A binder for this site on the Ben and cat operon transcriptional regulator from Bacillota faced a problem of mixed charge. Acidic and basic side chains lay close together across helices, strands and loops, with exposed backbone between them, so a group attracted to one residue could be repelled by its neighbour.

The target sequence: MELRLLRYFLTVAKEQSFTKAAEQLYITQPTLSRQMAAFEEKLGVTLFIRSGKKVSLTDEGILLKRIERDNIDKYKKSL

The starting antibody Fv: VH: QVQLQQSGAELVKPGASVKLSCKASGYDISLYNMYWVKQRPGQGLEWIGEISSFSGRTNFNEKFKSKATLTVDKSSSTAYMQLSSLTSEDSAVYYCTRNKFLGYWGQGTLVTVSA VL: DIQMTQSPASLSVSVGETVTITCRASENIEEVIAWYQQKQGKSPQLLVYALDNLADGVPSRFSGSGSGTQYSLKINSLQSEDFGSYYCQHAYRTPSTFGGGTKLEIK

Computed backbone of the complex, before any changes:
């Protein structure tokens, strides 16, 4: 469900942490991690940088955060 | 249907460079990241890196950061990987792939580095 | 880097048997794992992604499972076309890494 996955994405982006986002969403951290990876797969782009303790956004992730209220179709056209 | 057509086999001398191509068809190359994978007999599969067709940003396995250069030409729907300062360790089949979980693969390009 | 340790390295089994291939990650990869099949002389093909999602066209006799650092690919009722090499891969963080492979031979 794309709207649910967008909500997950925005929560991870806000918290900069999969652990904290999972707590707020009332799901397990592995569930959140694999659902976000599947979301990136569906979109065909990388949204997160996971090279340190904090999670940050790629340029594609920043763009998605900015247009959150429109929909995924509008995001793909903006690329 | 999605297709990734890779350039033909290369026979090159040590110290040379080679530029491998990967032509995308059946989709808009600008909408999907491209990934590159190395396969040597006995070494299995190695993830080289990714390039965003959107921004041109790359993300490399540190092992390959000084070896490989990734580019995308949107107008020709073609991704490129240049390998520099070739050694016998670079002899392998190189694949381009699309998507985070490597769902679409080119046919591979054999690179042979021989004195 | 996260290491993926795959076992067994090779396996010889009969058609109709059930096969399990395992991968152990050196760190928790949070179920962000994929499995590939490679026929000799061909490109790898994605079988399973994000733990347990079958790629398009992959028969339901293939299944992925696991958590934390321990993961498995199961092939129920092995068919003759399942001969080849199998690889696991984590896509949890950079660099993504692969297991060493399992060569599956069918008697």
């Amino acid at each position: 469900m794309e709207l649910r996955l967008l909500r997950y994405f925005l929560t991870v982006a806000k918290e900069q942490s999969f652990t904290k986002a999972a707590e707020q969403l009332y799901i397990t951290q592995p569930t959140l991690s694999r659902q976000m990876a599947a979301f990136e797969e569906k979109l065909g782009v990388t949204l997160f940088i996971r090279s340190g303790k904090k999670v940050s956004l790629t340029d594609e992730g920043i763009l998605l955060k900015r247009i959150e209220r429109d929909n995924i179709d509008k995001y793909k056209k903006s690329l | 249907q999605v297709q990734l057509q890779q350039s033909g086999a290369e026979l090159v001398k040590p110290g040379a460079s080679v530029k491998l191509s990967c032509k995308a068809s059946g989709y808009d190359i600008s909408l999907y990241n491209m990934y590159w994978v190395k396969q040597r007999p006995g070494q299995g599969l190695e993830w080289i890196g990714e390039i965003s067709s959107f921004s041109g940003r790359t993300n490399f396995n540190e092992k390959f950061k000084s070896k490989a250069t990734l580019t995308v030409d949107k107008s020709s729907s073609t991704a490129y990987m240049q390998l520099s300062s070739l050694t016998s360790e670079d002899s392998a089949v190189y694949y381009c792939t699309r998507n985070k979980f490597l769902g679409y693969w080119g046919q591979g390009t054999l690179v042979t580095v021989s004195a | 880097d996260i290491q993926m340790t795959q076992s067994p390295a090779s396996l010889s089994v009969s058609v109709g048997e059930t096969v399990t291939i395992t991968c152990r990650a050196s760190e928790n990869i949070e179920e962000v794992i994929a499995w590939y099949q490679q026929k000799q002389g061909k490109s790898p093909q994605l079988l399973v992604y994000a733990l347990d999602n079958l790629a398009d066209g992959v028969p339901s006799r293939f299944s992925g499972s696991g958590s934390g650092t321990q993961y498995s690919l199961k092939i129920n009722s092995l068919q003759s076309e399942d001969f080849g090499s199998y690889y696991c891969q984590h896509a949890y963080r950079t660099p993504s890494t692969f297991g060493g492979g399992t060569k599956l031979e069918i008697k």

Every structure and every effect on binding described here came from prediction, not measurement. H: and L: mark the antibody's heavy and light chains, each numbered sequentially, and target residues carry no prefix.

In the starting model, the light chain lay against Q29, P30, S33, R34 and R50. Heavy-chain CDR-H3 met the helical residues A37, E40 and E41, CDR-H1 followed the loop from G44 to T46, and CDR-H2 reached D59, E60 and L63. Each candidate was built from and compared with the reference, the best design so far.

The first candidate combined E to D at position L:30 with Y to L at position L:92, and predicted binding was about unchanged. The shorter aspartate kept its hydrogen bonds to Q29 and S33 but lost the salt bridge to R50, while leucine gave up tyrosine's hydrogen bond to that arginine. Those links to R50 therefore seemed dispensable. The starting design remained the reference.

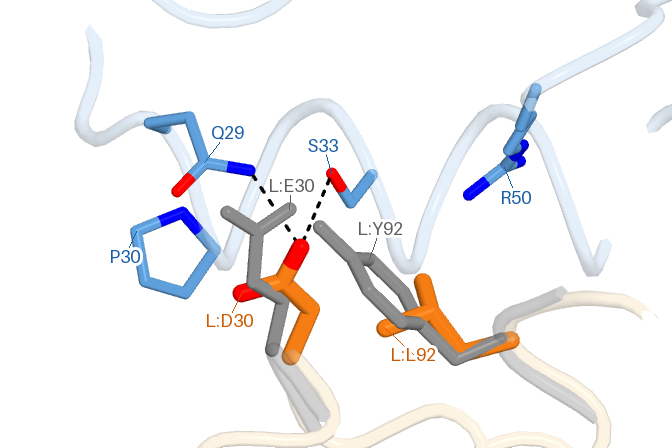
E to D at L:30 and Y to L at L:92 beside Q29, P30, S33 and R50, with old side chains gray, new ones orange and target residues blue. Here and below, any dashes link polar atoms that lie close in one sampled model; the discussion ignores those that don't recur across predictions.

Pairing N to K at position H:99 with E to Q at position L:31 brought a large predicted loss. H:N99 had hydrogen-bonded to E41, and L:E31 had formed a salt bridge with R34 that neutral glutamine could not supply. The complex could not be modelled reliably, leaving the new contacts unknown.

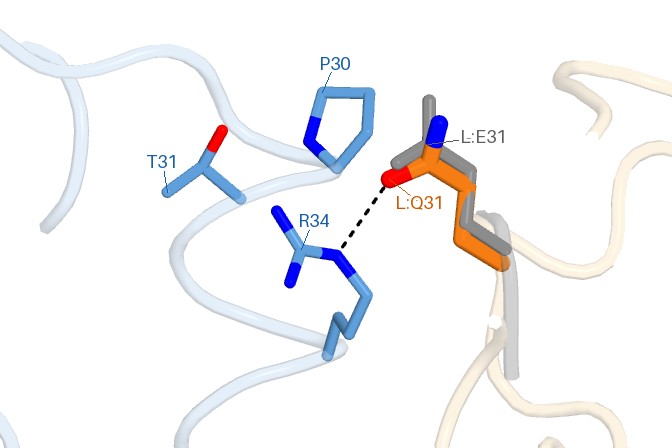
E to Q at L:31, near P30, T31 and R34.

N to D at position H:99 and K to N at position H:100 also gave a large predicted loss. No trustworthy structure emerged, but charge offered a likely reason: the substitutions put an acid where H:N99 had met E41 and removed the lysine that had paired with E40.

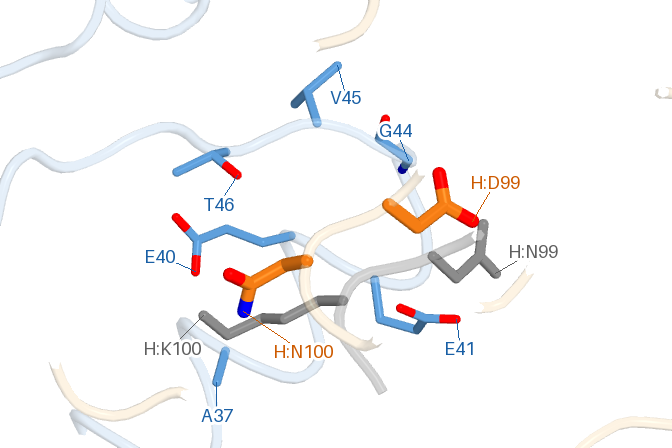
N to D at H:99 and K to N at H:100, near A37, E40 and E41.

Next came N to T at position H:33 with R to M at position L:93, a predicted gain. Threonine kept the backbone hydrogen bond to G44 and lost asparagine's bond to T46, which H:Y35 now engaged. H:S55 also gained a bond to D59. Methionine packed against R50, which arginine had only grazed, perhaps because an uncharged chain could approach without repulsion. This candidate became the reference.

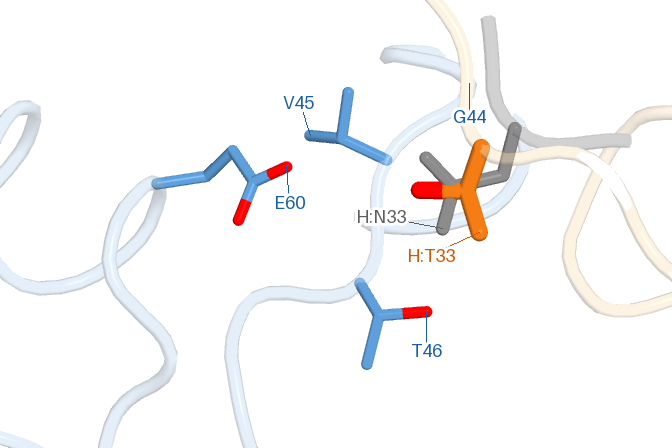
N to T at H:33, near G44, V45, T46 and E60.

K to R at position H:100, together with E to D at position L:30, produced a predicted loss. Arginine preserved the salt bridge to E40 but brought its positive charge close to R50. Meanwhile R50 lost its salt bridge to L:30 and its hydrogen bond to L:Y92. Adding a like charge there while withdrawing a countercharge may have been the cost.

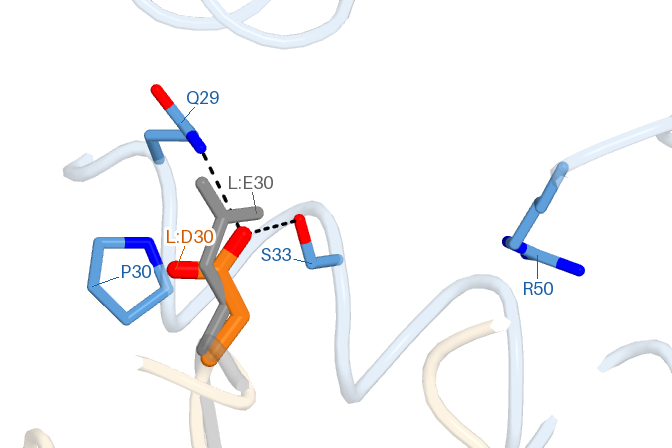
E to D at L:30, near Q29, P30, S33 and R50.

With S to T at position H:30 and E to Y at position L:30, the predicted loss was large. H:S30 had made no steady contact, whereas L:E30 had engaged Q29, P30, S33 and R50. Suspicion thus fell on the bulky, neutral tyrosine, though no dependable model was available to confirm it.

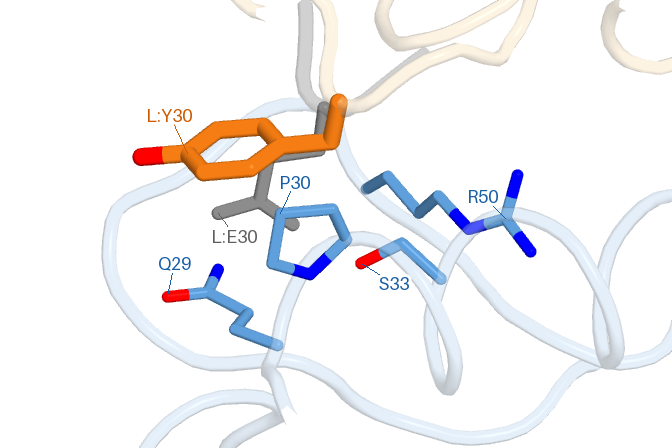
E to Y at L:30, near Q29, P30, S33 and R50.

The candidate carrying V to F at position L:32 and Y to K at framework position L:49 showed a predicted loss. Valine had rested against S33, R34 and A37, and tyrosine against E41. Now the antibody sat differently, with phenylalanine on L63 and S78 and lysine paired with D59. These contacts apparently did not make up for the original fit along the helix.

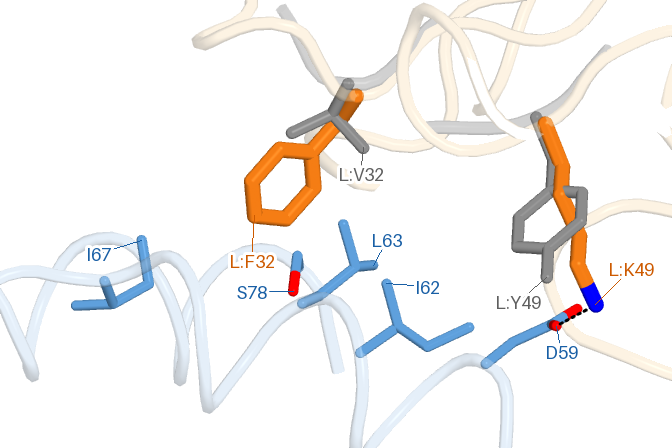
V to F at L:32 and Y to K at L:49 near D59, L63 and S78, with the old binder overlaid on the new pose.

Y to L at position L:92 and M to W at position L:93 yielded a predicted gain. Leucine lost the hydrogen bond to R50 but stayed against it. Where methionine had touched only R50, tryptophan also covered S51, K53 and K54. A broad aromatic ring suits the long side chains and positive charges of arginine and lysine, which plausibly helped. Both substitutions entered the reference.

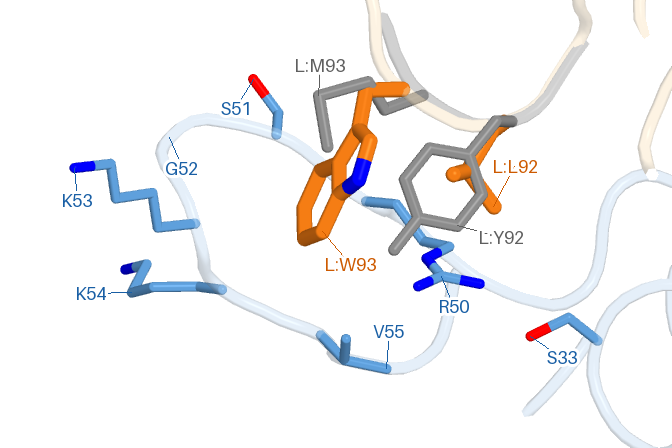
Y to L at L:92 and M to W at L:93, near R50, S51, K53 and K54.

Combining E to Y at position L:30 with W to R at position L:93 led to a large predicted loss. The antibody could not be placed with confidence. The pair removed both the acid that met R50 and the ring that covered it, and probably added repulsion at that basic patch.

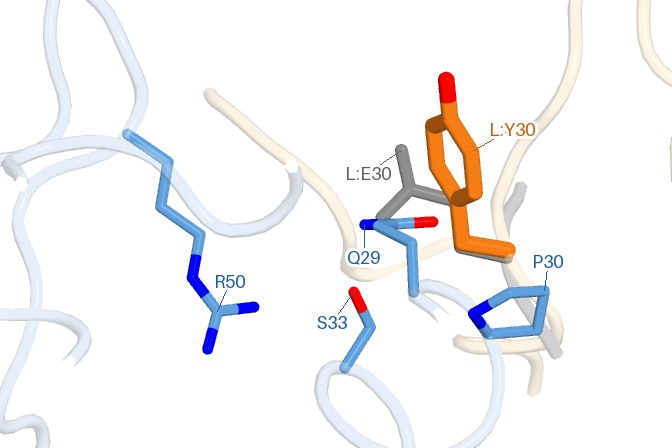
E to Y at L:30, shown with Q29, P30, S33 and R50.

F to H at position H:54 and V to N at position L:32 came out as a large predicted loss. Phenylalanine had lain across D59, E60 and L63, but histidine touched L79 instead. Asparagine hydrogen-bonded to S33 in place of valine's packing along the helix. Either site, or both, may have needed a nonpolar surface.

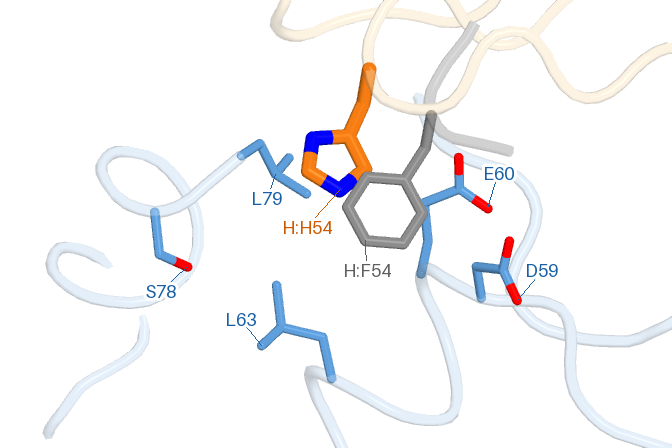
F to H at H:54, near D59, E60, L63 and L79.

G to S at position H:103 was then joined with E to D at position L:30, for a predicted gain. Glycine had made no steady contact, while serine hydrogen-bonded to E41. Aspartate again held Q29 and S33 without bridging to R50, and elsewhere H:T33 and H:E50 gained hydrogen bonds to T46. Since aspartate had brought no gain in its earlier pairings, serine seemed the likelier contributor, but it was not tested alone. The reference took both.

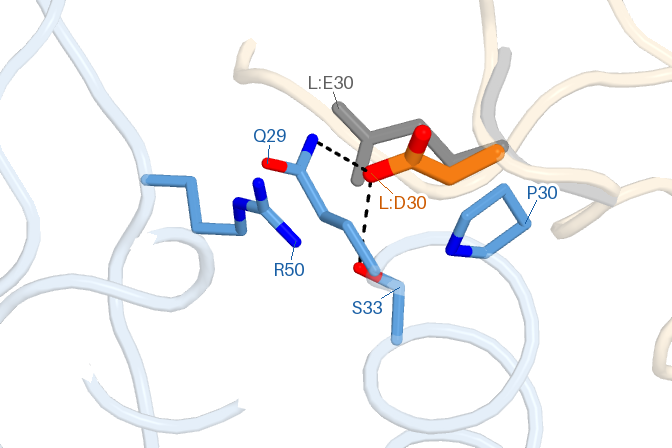
E to D at L:30, shown with Q29, P30, S33 and R50.

S to K at position H:52 plus S to Y at position H:103 resulted in a large predicted loss. These serines had hydrogen-bonded to E60 and E41, respectively. Lysine might seem a natural partner for E60, but the larger side chains may simply have lacked room. The model was too uncertain to tell.

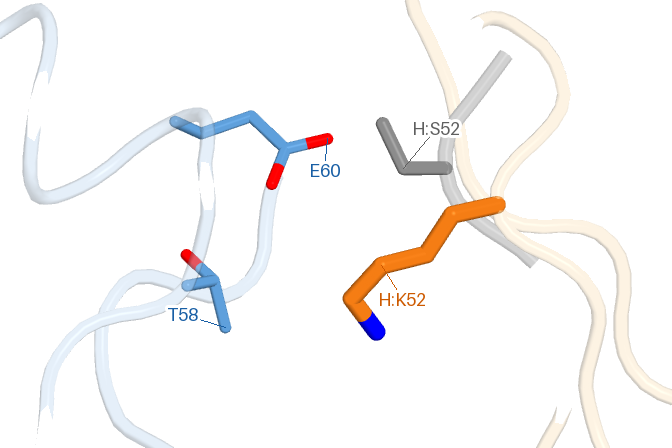
S to K at H:52, near T58 and E60.

For N to I at position H:59 with V to F at position L:32, the result was a large predicted loss. Isoleucine only brushed I49, where asparagine had packed. Phenylalanine touched R34 and R50 as well as S33 and A37, yet H:T33 and H:E50 lost their hydrogen bonds to the G44 to T46 loop. Extra bulk on the light chain may have shifted the heavy chain away.

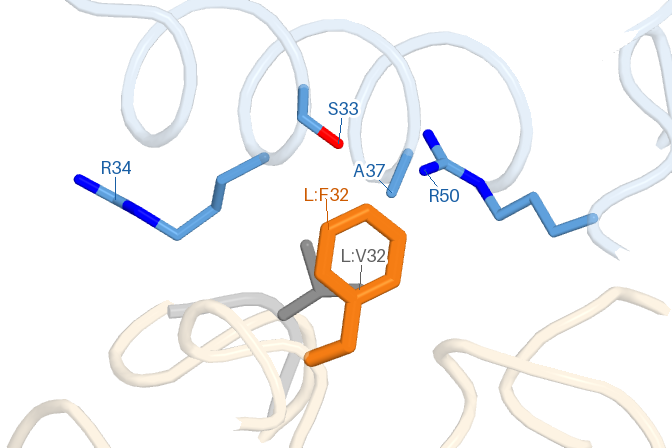
V to F at L:32, near S33, R34, A37 and R50.

Y to T at position H:32 and E to F at position L:31 left predicted binding about level, so the reference stood. Threonine kept little of tyrosine's contact with G44, and phenylalanine traded the R34 salt bridge for packing. Elsewhere the backbone bond to G44 disappeared while new contacts formed with T46, I49 and R34, possibly in compensation.

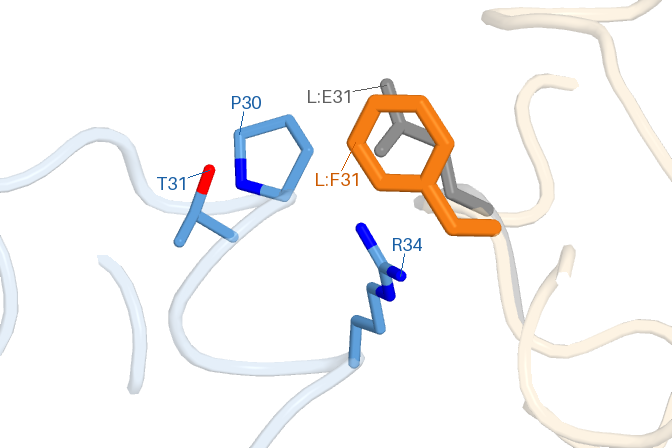
E to F at L:31, near P30, T31 and R34.

R to K at position H:57 with N to Y at position H:59 made no clear difference to predicted binding, and neither was kept. Lysine, like arginine, only skimmed the target near D59. Tyrosine retained contact with I49 and reached T58, suggesting that this edge had room for a ring.

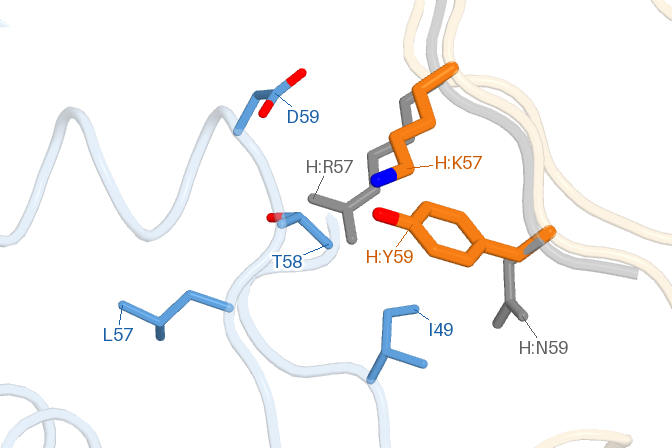
R to K at H:57 and N to Y at H:59, near I49, T58 and D59.

Substituting D to F at position L:30 and W to R at position L:93 caused a large predicted loss. Phenylalanine touched Q29 but could not reproduce aspartate's hydrogen bonds, and arginine scarcely reached R50, leaving the rest of tryptophan's patch uncovered. H:T33 and H:E50 also lost their hold on T46, so the disturbance appeared to spread across the interface.

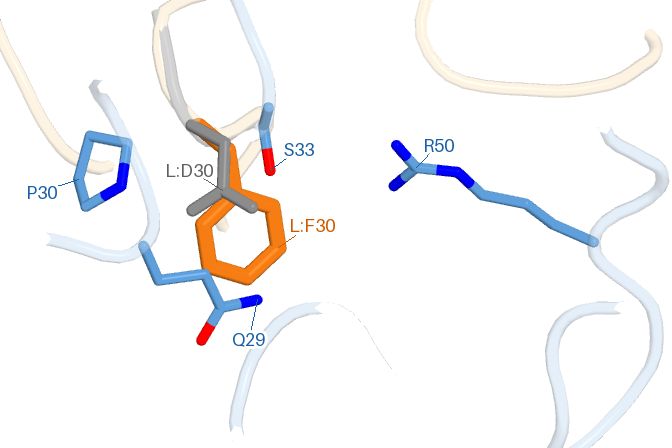
D to F at L:30, near Q29, P30, S33 and R50.

S to N at position H:52 alongside N to R at position H:99 registered a large predicted loss. The local contacts did not explain it: asparagine kept the bond to E60, and arginine formed a salt bridge with E41. However, arginine also pressed against G44, and H:T33 and H:E50 lost their hydrogen bonds to that loop, hinting at crowding.

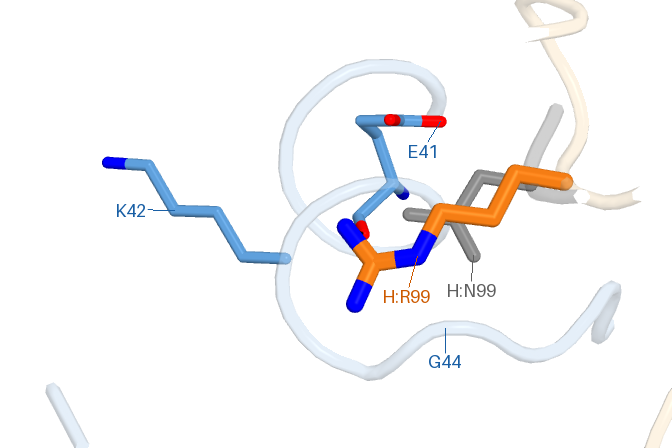
N to R at H:99, near E41, K42 and G44.

The best design overall was the eleventh candidate: VH: QVQLQQSGAELVKPGASVKLSCKASGYDISLYTMYWVKQRPGQGLEWIGEISSFSGRTNFNEKFKSKATLTVDKSSSTAYMQLSSLTSEDSAVYYCTRNKFLSYWGQGTLVTVSA VL: DIQMTQSPASLSVSVGETVTITCRASENIDEVIAWYQQKQGKSPQLLVYALDNLADGVPSRFSGSGSGTQYSLKINSLQSEDFGSYYCQHALWTPSTFGGGTKLEIK

It carried N to T at position H:33, G to S at position H:103, E to D at position L:30, Y to L at position L:92 and, by way of methionine, R to W at position L:93. Together these gave a large predicted gain over the start, with a confidently modelled interface.

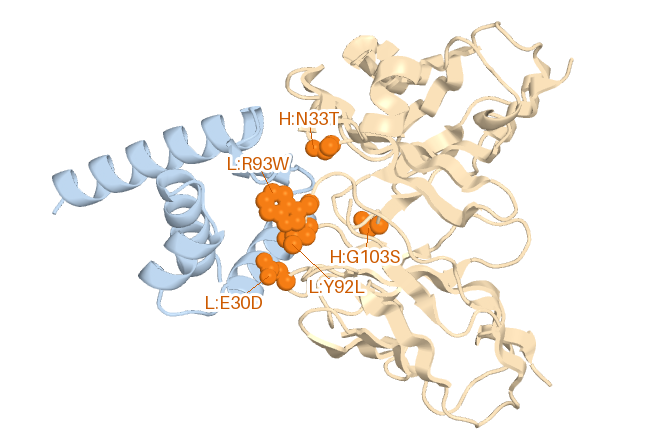
The final complex, with the target pale blue, the binder pale orange and side chains that differ from the start as orange spheres.

Because substitutions always came in pairs, the preferences at single positions remained inferences. On the heavy chain, the predictions favored compact, neutral hydrogen-bonding groups at the target's acids: H:N99 and H:S103 at E41, H:S52 at E60 and H:S55 at D59. H:K100 supplied the countercharge for E40, while H:F101 and H:F54 laid aromatic rings against the helices. H:T33, H:Y35 and H:E50 held the G44 to T46 loop, where several large predicted losses coincided with broken hydrogen bonds.

On the light chain, the predictions favored an acid at L:30 able to bond to Q29 and S33, a small nonpolar residue at L:32, and leucine and tryptophan at L:92 and L:93 over the basic patch around R50. They disfavored candidates with aromatic rings at L:30 or L:32, either charge at H:99, arginine at L:93, or larger residues at H:52 and H:103. In these models, a new salt bridge or broader contact was no guarantee of a gain, and side chains had to suit the available space as well as the local charge.